The starting design is a 122-residue nanobody with no convincing place to sit on its target, a YCII-related domain-containing protein from Actinomycetes. Every structure and binding effect here is inferred by computation, not observed. Residues are numbered sequentially along each chain, not by an antibody scheme.

Target sequence: MPTFAVTYSYSDDTAAGRDQHRPRHVEFLQSQFDGGRLVKSGPFGPDEAPGALLLITGESKADVEALMDQDPFFQNDRVEERSIRQWNIFFGANEK

Starting nanobody: QVQLVESGGGLVQAGGSLRLSCAASGRTSDIYQIGWFRQAPGKERDIVAAINLIVGRIYYADSVKGRFTISRDNAKNTVYLQMNSLKPEDTAVYYCNAVAYNRDTGNWYTSWGQGTQVTVSS

This is the structural model for those sequences.
């Protein structure tokens, strides 16, 4: 099943709202990790533009879009921009 | 993992005050954020206030801004919610929540307390 790189970009205006929705966001991601759809995720470091990377498996970009539309951060407009791009793994494809 | 125990709920007249406590134990150094949520009968659980323990940012829901204050006592691993000028619409079960990072597994997780009832009579 293909892997997709999902990136979120954040703004300072969304930080408090992310605190508001973070518990449900983390529970959503835990569910997807346990179900095998989320491979890895995490926020970018403090010196980077605010955002996150999420590695998601799916049959198509549309499938990944539908899944990630369920993320409380996205549903509550706490993501400035979202991109979804298929990511072809050369190294580490069998790691968990 | 992190365990949370709420206390301080009860019955109070409108205009009164209560102070809720959320005592954390276990892997308390894993905690990234602590928040207070509330759930009235038939409603979804809504955020009241949160404190980001990494950067110190505090969030309040608009409905409680100016009336409620969240604070922490690091020595006791306890977060407080001071609730002033209480209104009947503040009646709910109040829950403490922690968002934490387990450095051994590399995974984020949440913990919830058992909840404490707050009832505000008019």
């Amino acid at each position: 099943m293909p892997t997709f790189a999902v990136t979120y970009s954040y703004s300072d205006d969304t930080a408090a709202g992310r605190d508001q929705h973070r518990p449900r966001h983390v529970e959503f991601l835990q569910s997807q990790f346990d179900g095998g759809r989320l491979v890895k995720s995490g926020p970018f470091g403090p010196d980077e533009a605010p955002g996150a990377l999420l590695l998601i498996t799916g049959e198509s970009k549309a499938d990944v879009e539908a899944l990630m539309d369920q993320d409380p951060f996205f549903q509550n407009d706490r993501v400035e921009e979202r991109s979804i791009r298929q990511w072809n793994i050369f190294f580490g494809a069998n790691e968990k | 993992q992190v365990q949370l125990v709420e206390s301080g709920g009860g019955l109070v007249q409108a205009g009164g005050s209560l102070r809720l406590s959320c005592a954390a134990s276990g892997r308390t150094s894993d905690i990234y954020q602590i928040g207070w949520f509330r759930q009235a009968p038939g409603k979804e659980r809504d955020i009241v206030a949160a404190i980001n323990l990494i950067v110190g940012r505090i969030y309040y829901a608009d409905s409680v801004k100016g009336r409620f204050t969240i604070s922490r006592d690091n020595a006791k691993n306890t977060v407080y919610l001071q609730m002033n000028s209480l209104k009947p619409e503040d009646t709910a079960v109040y829950y403490c929540n922690a968002v934490a990072y387990n450095r051994d597994t590399g995974n984020w997780y949440t913990s919830w307390g058992q909840g404490t009832q707050v009832t505000v009579s008019s």

## Variant 1: W108F and T110V

Both mutations are in CDR3, and without a settled pose neither old residue has contacts we can assign. The computed result is much tighter binding, and this becomes the working design. The nanobody now settles on a helical surface, with V110 against target P23, V26 and E27, and F108 grazing target V26 and Q30. Swapping threonine's hydroxyl for a methyl plausibly suits this partly nonpolar patch, though either mutation could be responsible.

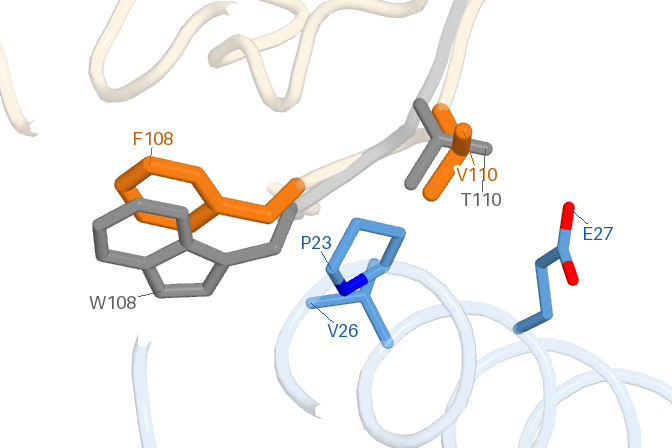
T110V and W108F beside target P23, V26 and E27, with old side chains gray, new ones orange and target residues blue. Here and below, any dashes link polar atoms that lie close in one sampled model; the text goes by what most predictions agree on, which may be fewer bonds.

## Variant 2: V99A and F108W

In CDR3, V99 rests on target R22 and P23, while F108 only brushes target V26 and Q30. The pair is a large predicted loss for binding and is dropped. No reliable pose survives. Alanine may leave a gap over the proline, or the restored tryptophan may be too bulky.

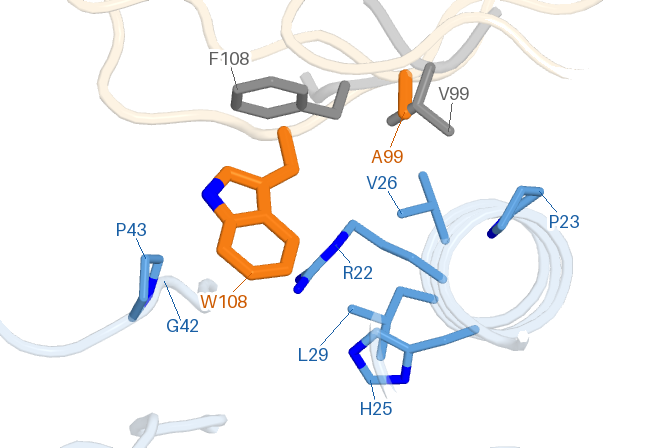
F108W and V99A, with target residues including R22, P23 and V26.

## Variant 3: V99P and N107K

V99 changes again, now with CDR3's N107, which lies against target F33. When these mutations are introduced, the modelled complex is far weaker, and we keep the working design. The pose becomes uncertain. Proline removes a backbone NH and could distort the loop, while lysine brings charge to an aromatic contact.

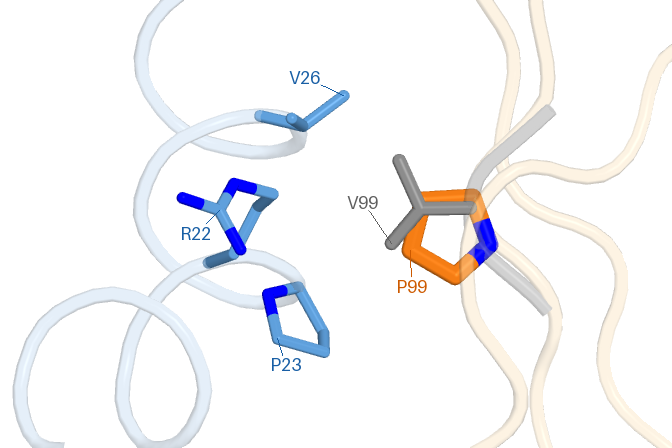
V99P laid onto the earlier pose, near target R22, P23 and V26.

## Variant 4: Y59N and V110K

Y59 in CDR2 covers target A16 and Q20, hydrogen bonding to the latter; V110 meets target P23, V26 and E27. This variant sharply reduces predicted binding and is set aside. It has no dependable pose. Lysine might have paired with target E27, but both mutations give up nonpolar packing surface, which probably matters more.

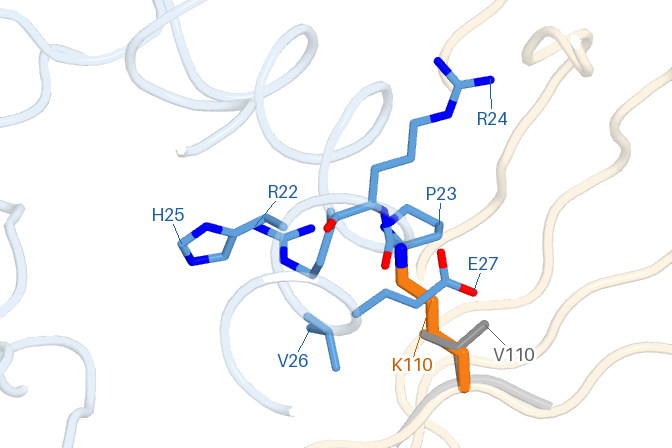
V110K laid onto the earlier pose, near target P23, V26 and E27.

## Variant 5: Y32F and Y109T

Y32 in CDR1 leans on target R22, and Y109 in CDR3 just reaches target V26. Computed binding is much weaker, so both tyrosines stay. The model can no longer place the nanobody. These modest contacts hardly explain that, although Y109 might help support its loop.

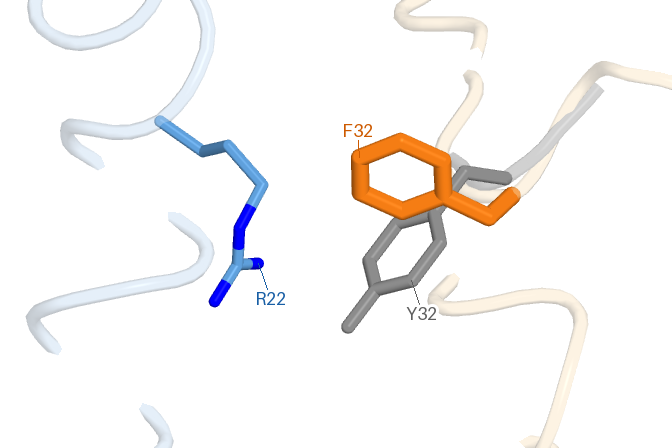
Y32F beside target R22.

## Variant 6: R57I and V110R

R57 in CDR2 lies along target A15 and A16 and forms a salt bridge with target D19, despite the like charge of nearby target R22. V110 sits on target P23, V26 and E27. The combination is a heavy predicted loss and is discarded. Again there is no settled pose. Isoleucine cannot make the salt bridge, and a long, charged side chain at 110 probably fits poorly where valine nestles.

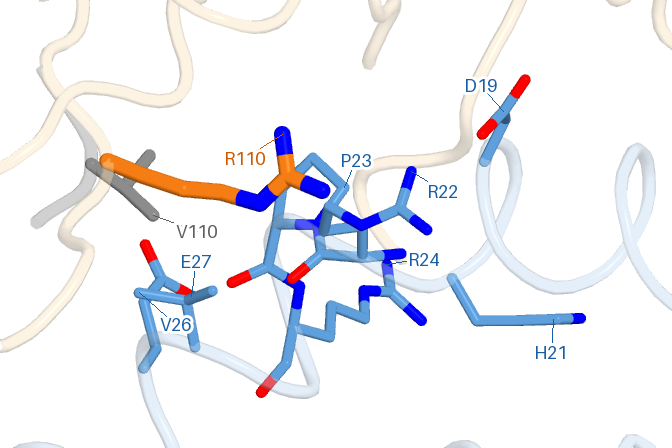
V110R laid onto the earlier pose, near target P23, V26 and E27.

## Variant 7: V55E and N97V

V55 in CDR2 makes no lasting target contact, while N97 in CDR3 touches target P23. With these mutations the predicted complex is tighter, and both enter the working design. E55 stays clear of the target and V97 keeps the proline contact. Elsewhere, binder N52 now packs against target D19 and framework W112 against target R24, while binder R57 leaves target A16. Valine seems a better partner than an amide for proline's hydrocarbon ring, though E55 may contribute.

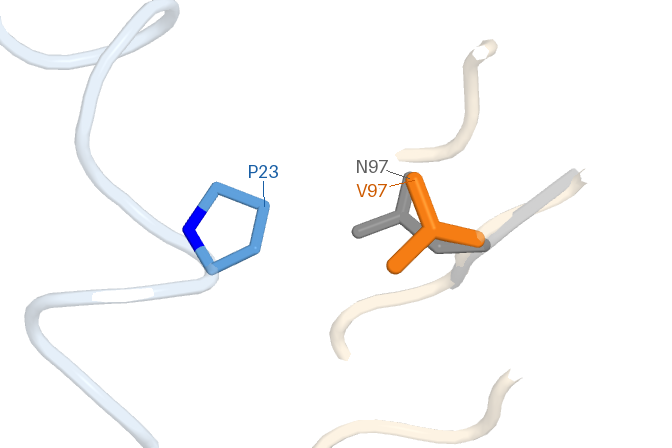
N97V beside target P23.

## Variant 8: N107Y and F108H

N107 contacts target F33, and F108 skims target V26 and Q30. The variant greatly reduces predicted binding, and we leave it behind. Y107 and H108 touch the same residues as their predecessors, so the contacts do not explain the drop.

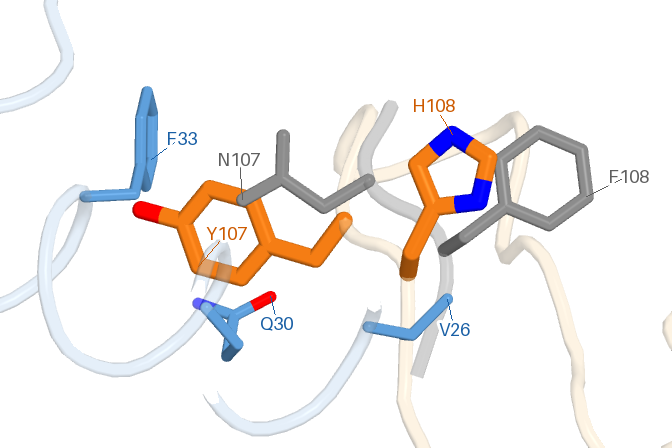
N107Y and F108H, with target V26, Q30 and F33.

## Variant 9: N52R and Y59F

N52 in CDR2 packs against and hydrogen bonds to target D19; Y59 covers target A16 and Q20, with a hydrogen bond to Q20. The computation gives weaker binding, so neither mutation is kept. R52 makes a salt bridge to target D19 but also approaches target R22, and repulsion may offset the attraction. F59 retains the packing but, lacking a hydroxyl, loses the hydrogen bond.

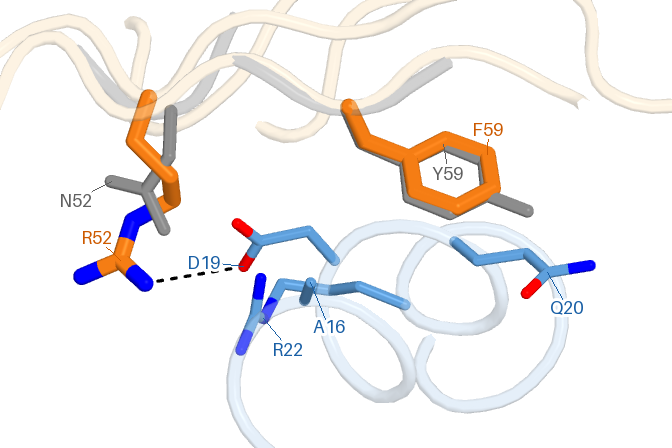
Y59F and N52R, with target A16, D19, Q20 and R22.

## Variant 10: V97N and Y101R

V97 rests on target P23, while Y101 in CDR3 has no persistent target contact. Together the mutations are a predicted loss, and the working design stands. N97 still touches the proline, and R101 finds no partner. Binder W112 leaves target R24, and binder R45 gains a backbone hydrogen bond with that residue. This agrees with variant 7 in favoring valine at 97, though neither comparison isolates it.

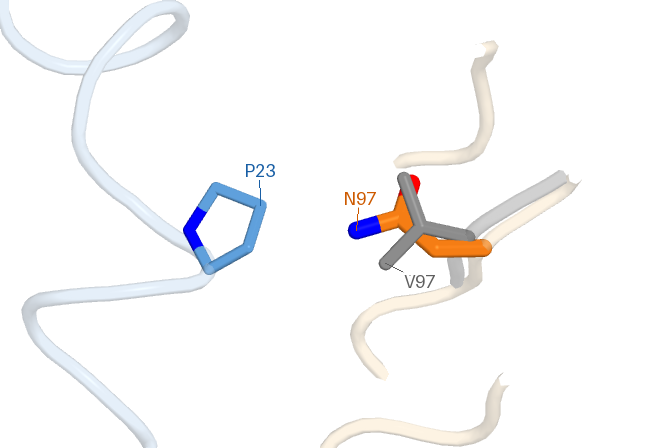
V97N beside target P23.

## Variant 11: Y59W and F108L

Y59 packs across target A16 and Q20 and hydrogen bonds to Q20, and F108 grazes target V26 and Q30. The modelled complex is about as tight as before, and the mutations are not adopted. W59 keeps the packing without the hydrogen bond, L108 settles onto target V26, and binder N107 loses target F33. Unless the changes compensate, neither that bond nor the F33 contact seems essential.

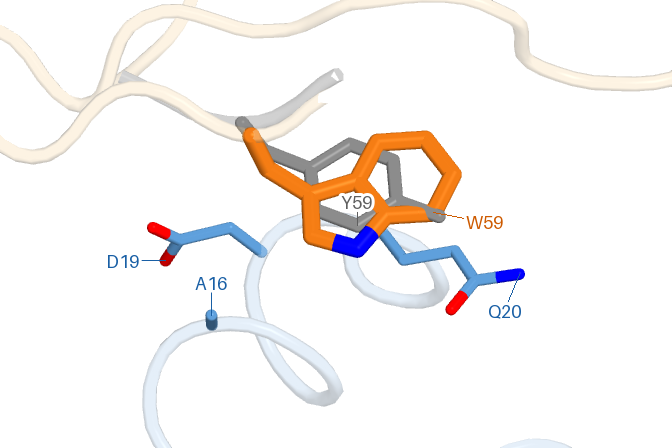
Y59W, with target A16, D19 and Q20.

## Variant 12: R57L and N107L

R57 touches target A15 and pairs with target D19, while N107 meets target F33. This variant reduces predicted binding severely and is dropped. L57 only brushes target A15 and D19, L107 retains target F33, and binder W112 loses target R24. A salt bridge lost with nothing in its place is a plausible cause, though L107 may share the blame.

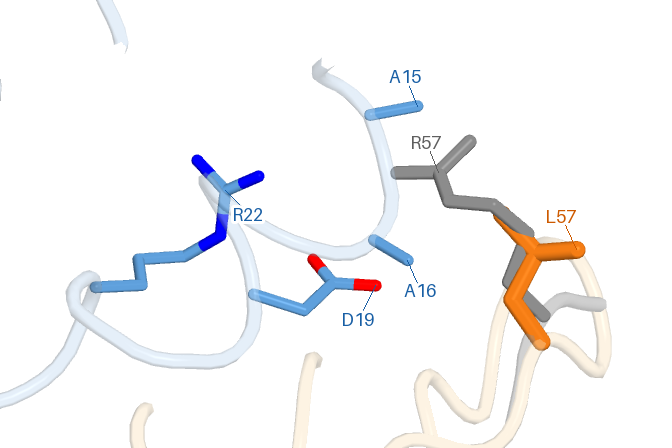
R57L, with target A15, A16, D19 and R22.

## Variant 13: Q33W and R57L

The binder's Q33, in CDR1, packs on target D19 and R22, hydrogen bonding to the D19 backbone and to R22. R57 supplies the salt bridge to target D19. Computed binding is far weaker, so both residues stay. W33 keeps the backbone bond and reaches target P23 but loses the bond to R22, and L57 scarcely touches target D19. Binder V99 and W112 lose target R22 and R24 respectively, while binder E55 comes near the like-charged target D19. The bulky indole may be displacing its neighbors, on top of the missing salt bridge.

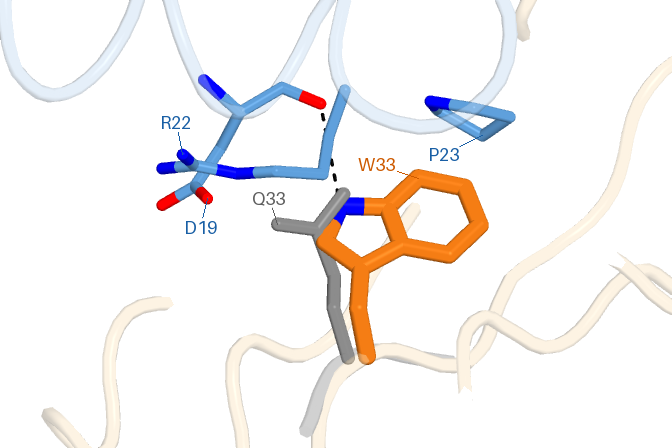
Q33W, with target D19, R22 and P23.

## Variant 14: Y59H and V99M

Y59 lies over target A16 and Q20, and V99 over target R22 and P23. The pair is a large predicted loss and goes no further. No trustworthy pose remains. With alanine, proline and methionine all accompanying a lost pose, position 99 may need valine's compact, branched shape, though each came with another mutation.

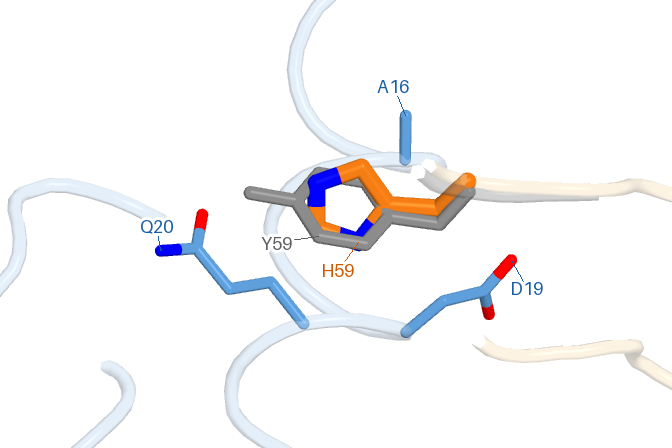
Y59H laid onto the earlier pose, near target A16, D19 and Q20.

## Variant 15: N52R and N107W

N52 hydrogen bonds to target D19, and N107 touches target F33. When both are enlarged, the predicted complex is much weaker, and the asparagines stay. The nanobody has no clear placement. R52 kept a pose in variant 9, so W107 or the combination may be the greater problem.

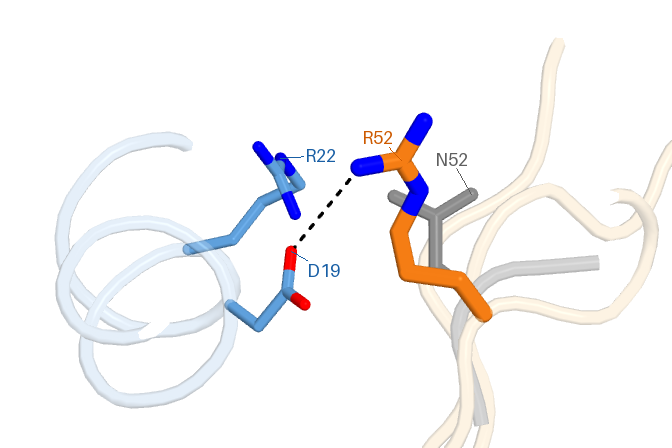
N52R, with target D19 and R22.

## Variant 16: N52L and Y109N

N52 holds target D19 by packing and a hydrogen bond, while Y109 skims target V26. The variant reduces predicted binding and is not retained. L52 merely grazes target D19 and R22, N109 grazes target V26 and Q30, and binder V99 loses target R22. Leucine is close to asparagine in size but offers the carboxylate no hydrogen bond, which may account for part of the loss.

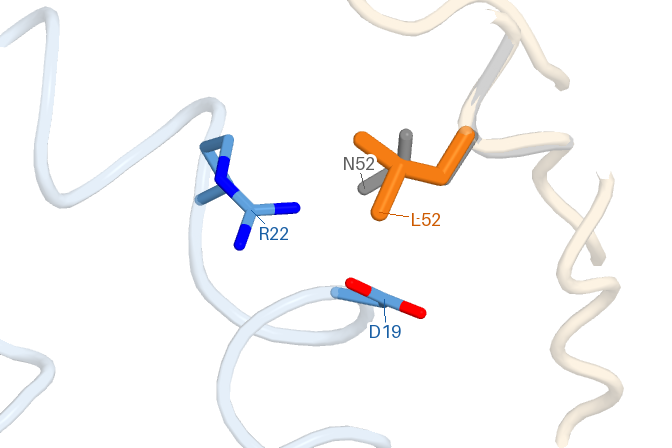
N52L, with target D19 and R22.

## Variant 17: Q33M and R57E

Binder Q33 hydrogen bonds to target R22 and the D19 backbone; R57 touches target A15 and pairs with target D19. Computed binding is essentially unaltered, and the working design stays. M33 packs on target D19, R22 and P23 without hydrogen bonds. E57 meets target T14 and A16 and hydrogen bonds to the backbone of A15 and A16, while binder E55 bonds to that of A15. Binder Y59 and W112 lose target A16 and R24 respectively. Carboxylates suit the exposed NH groups at the start of a helix, which could explain how the salt bridge is replaced.

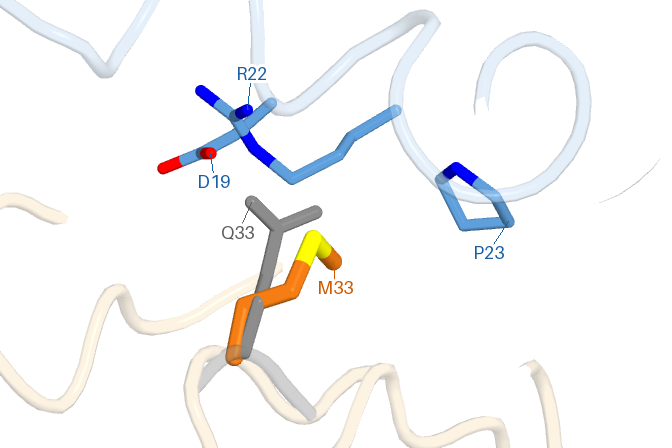
Q33M, with target D19, R22 and P23.

## Variant 18: R57G and N107G

R57 engages target A15 and D19, and N107 target F33. Removing both side chains is a major predicted loss, so we keep them. G57 hardly reaches target D19, and G107 makes no lasting contact. Binder W112 leaves target R24 as binder R45 gains a backbone hydrogen bond with it. Glycine offers no substitute contacts and may also loosen both loops.

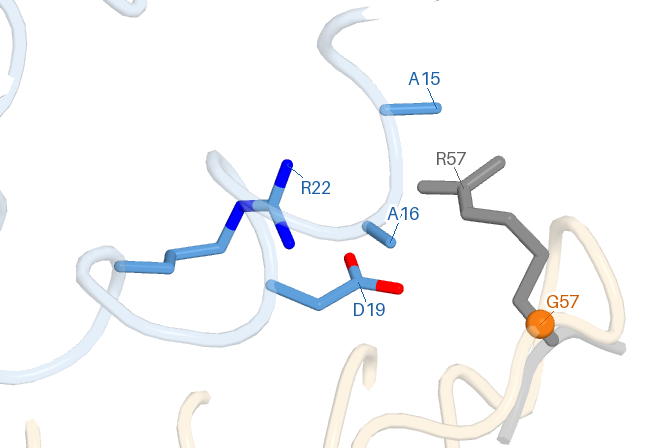
R57G, with target A15, A16, D19 and R22.

## Variant 19: I54V and Y59M

I54 in CDR2 has no regular target contact, while Y59 covers target A16 and Q20 and hydrogen bonds to Q20. With these mutations the modelled complex is tighter, and both are carried forward. V54 remains off the target, and M59 packs on target Q20 alone. Flexible methionine may fit the glutamine better, but the contacts offer no clear explanation, and V54 could act indirectly.

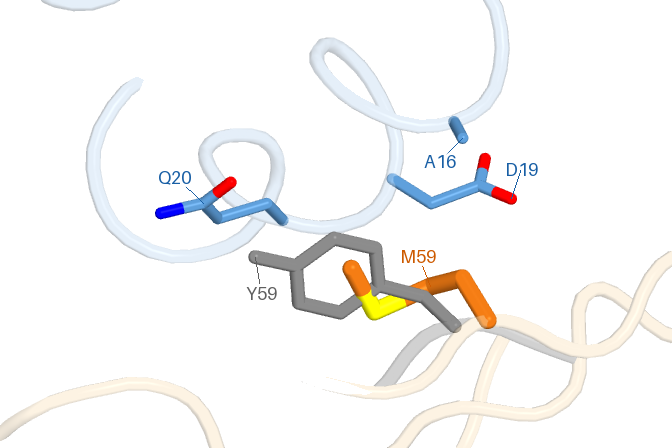
Y59M, with target A16, D19 and Q20.

## The final design

Variant 19 is the best overall, with a confidently modelled interface and far stronger predicted binding than the start. It carries I54V, V55E, Y59M, N97V, W108F and T110V.

Final nanobody: QVQLVESGGGLVQAGGSLRLSCAASGRTSDIYQIGWFRQAPGKERDIVAAINLVEGRIMYADSVKGRFTISRDNAKNTVYLQMNSLKPEDTAVYYCVAVAYNRDTGNFYVSWGQGTQVTVSS

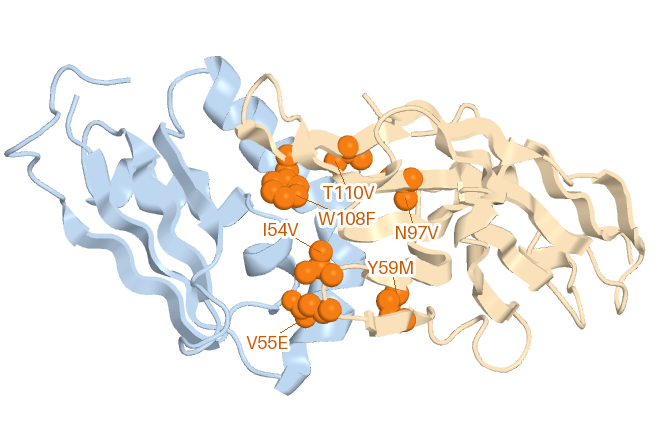
The whole final complex, with the target pale blue, the binder pale orange and side chains that differ from the start as orange spheres.

## What this target wants

Because mutations came in pairs, individual preferences remain inferences. The predictions favor a compact nonpolar cluster around target P23, made by binder V97, V99, V110 and framework F37, with V110 extending to target V26 and E27. Framework W112 adds a hydrogen bond to target E27.

Around target D19 and R22 they favor polar partners: asparagine at binder position 52, glutamine at 33 and arginine at 57, with binder Y32 against target R22. Glutamate at 57, paired with methionine at 33, offers an alternative through the target backbone. Target Q20 takes packing from binder I47 and a sizeable, largely nonpolar residue at 59, with no apparent need for a hydrogen bond. At the edge, the models favor keeping binder N107 by target F33, Y109 beside it in the loop, and phenylalanine or leucine at 108.

The predictions argue against long positive side chains at binder position 110, replacing valine at 99, arginine or leucine at 52, and side chains at 57 that cannot make polar contacts.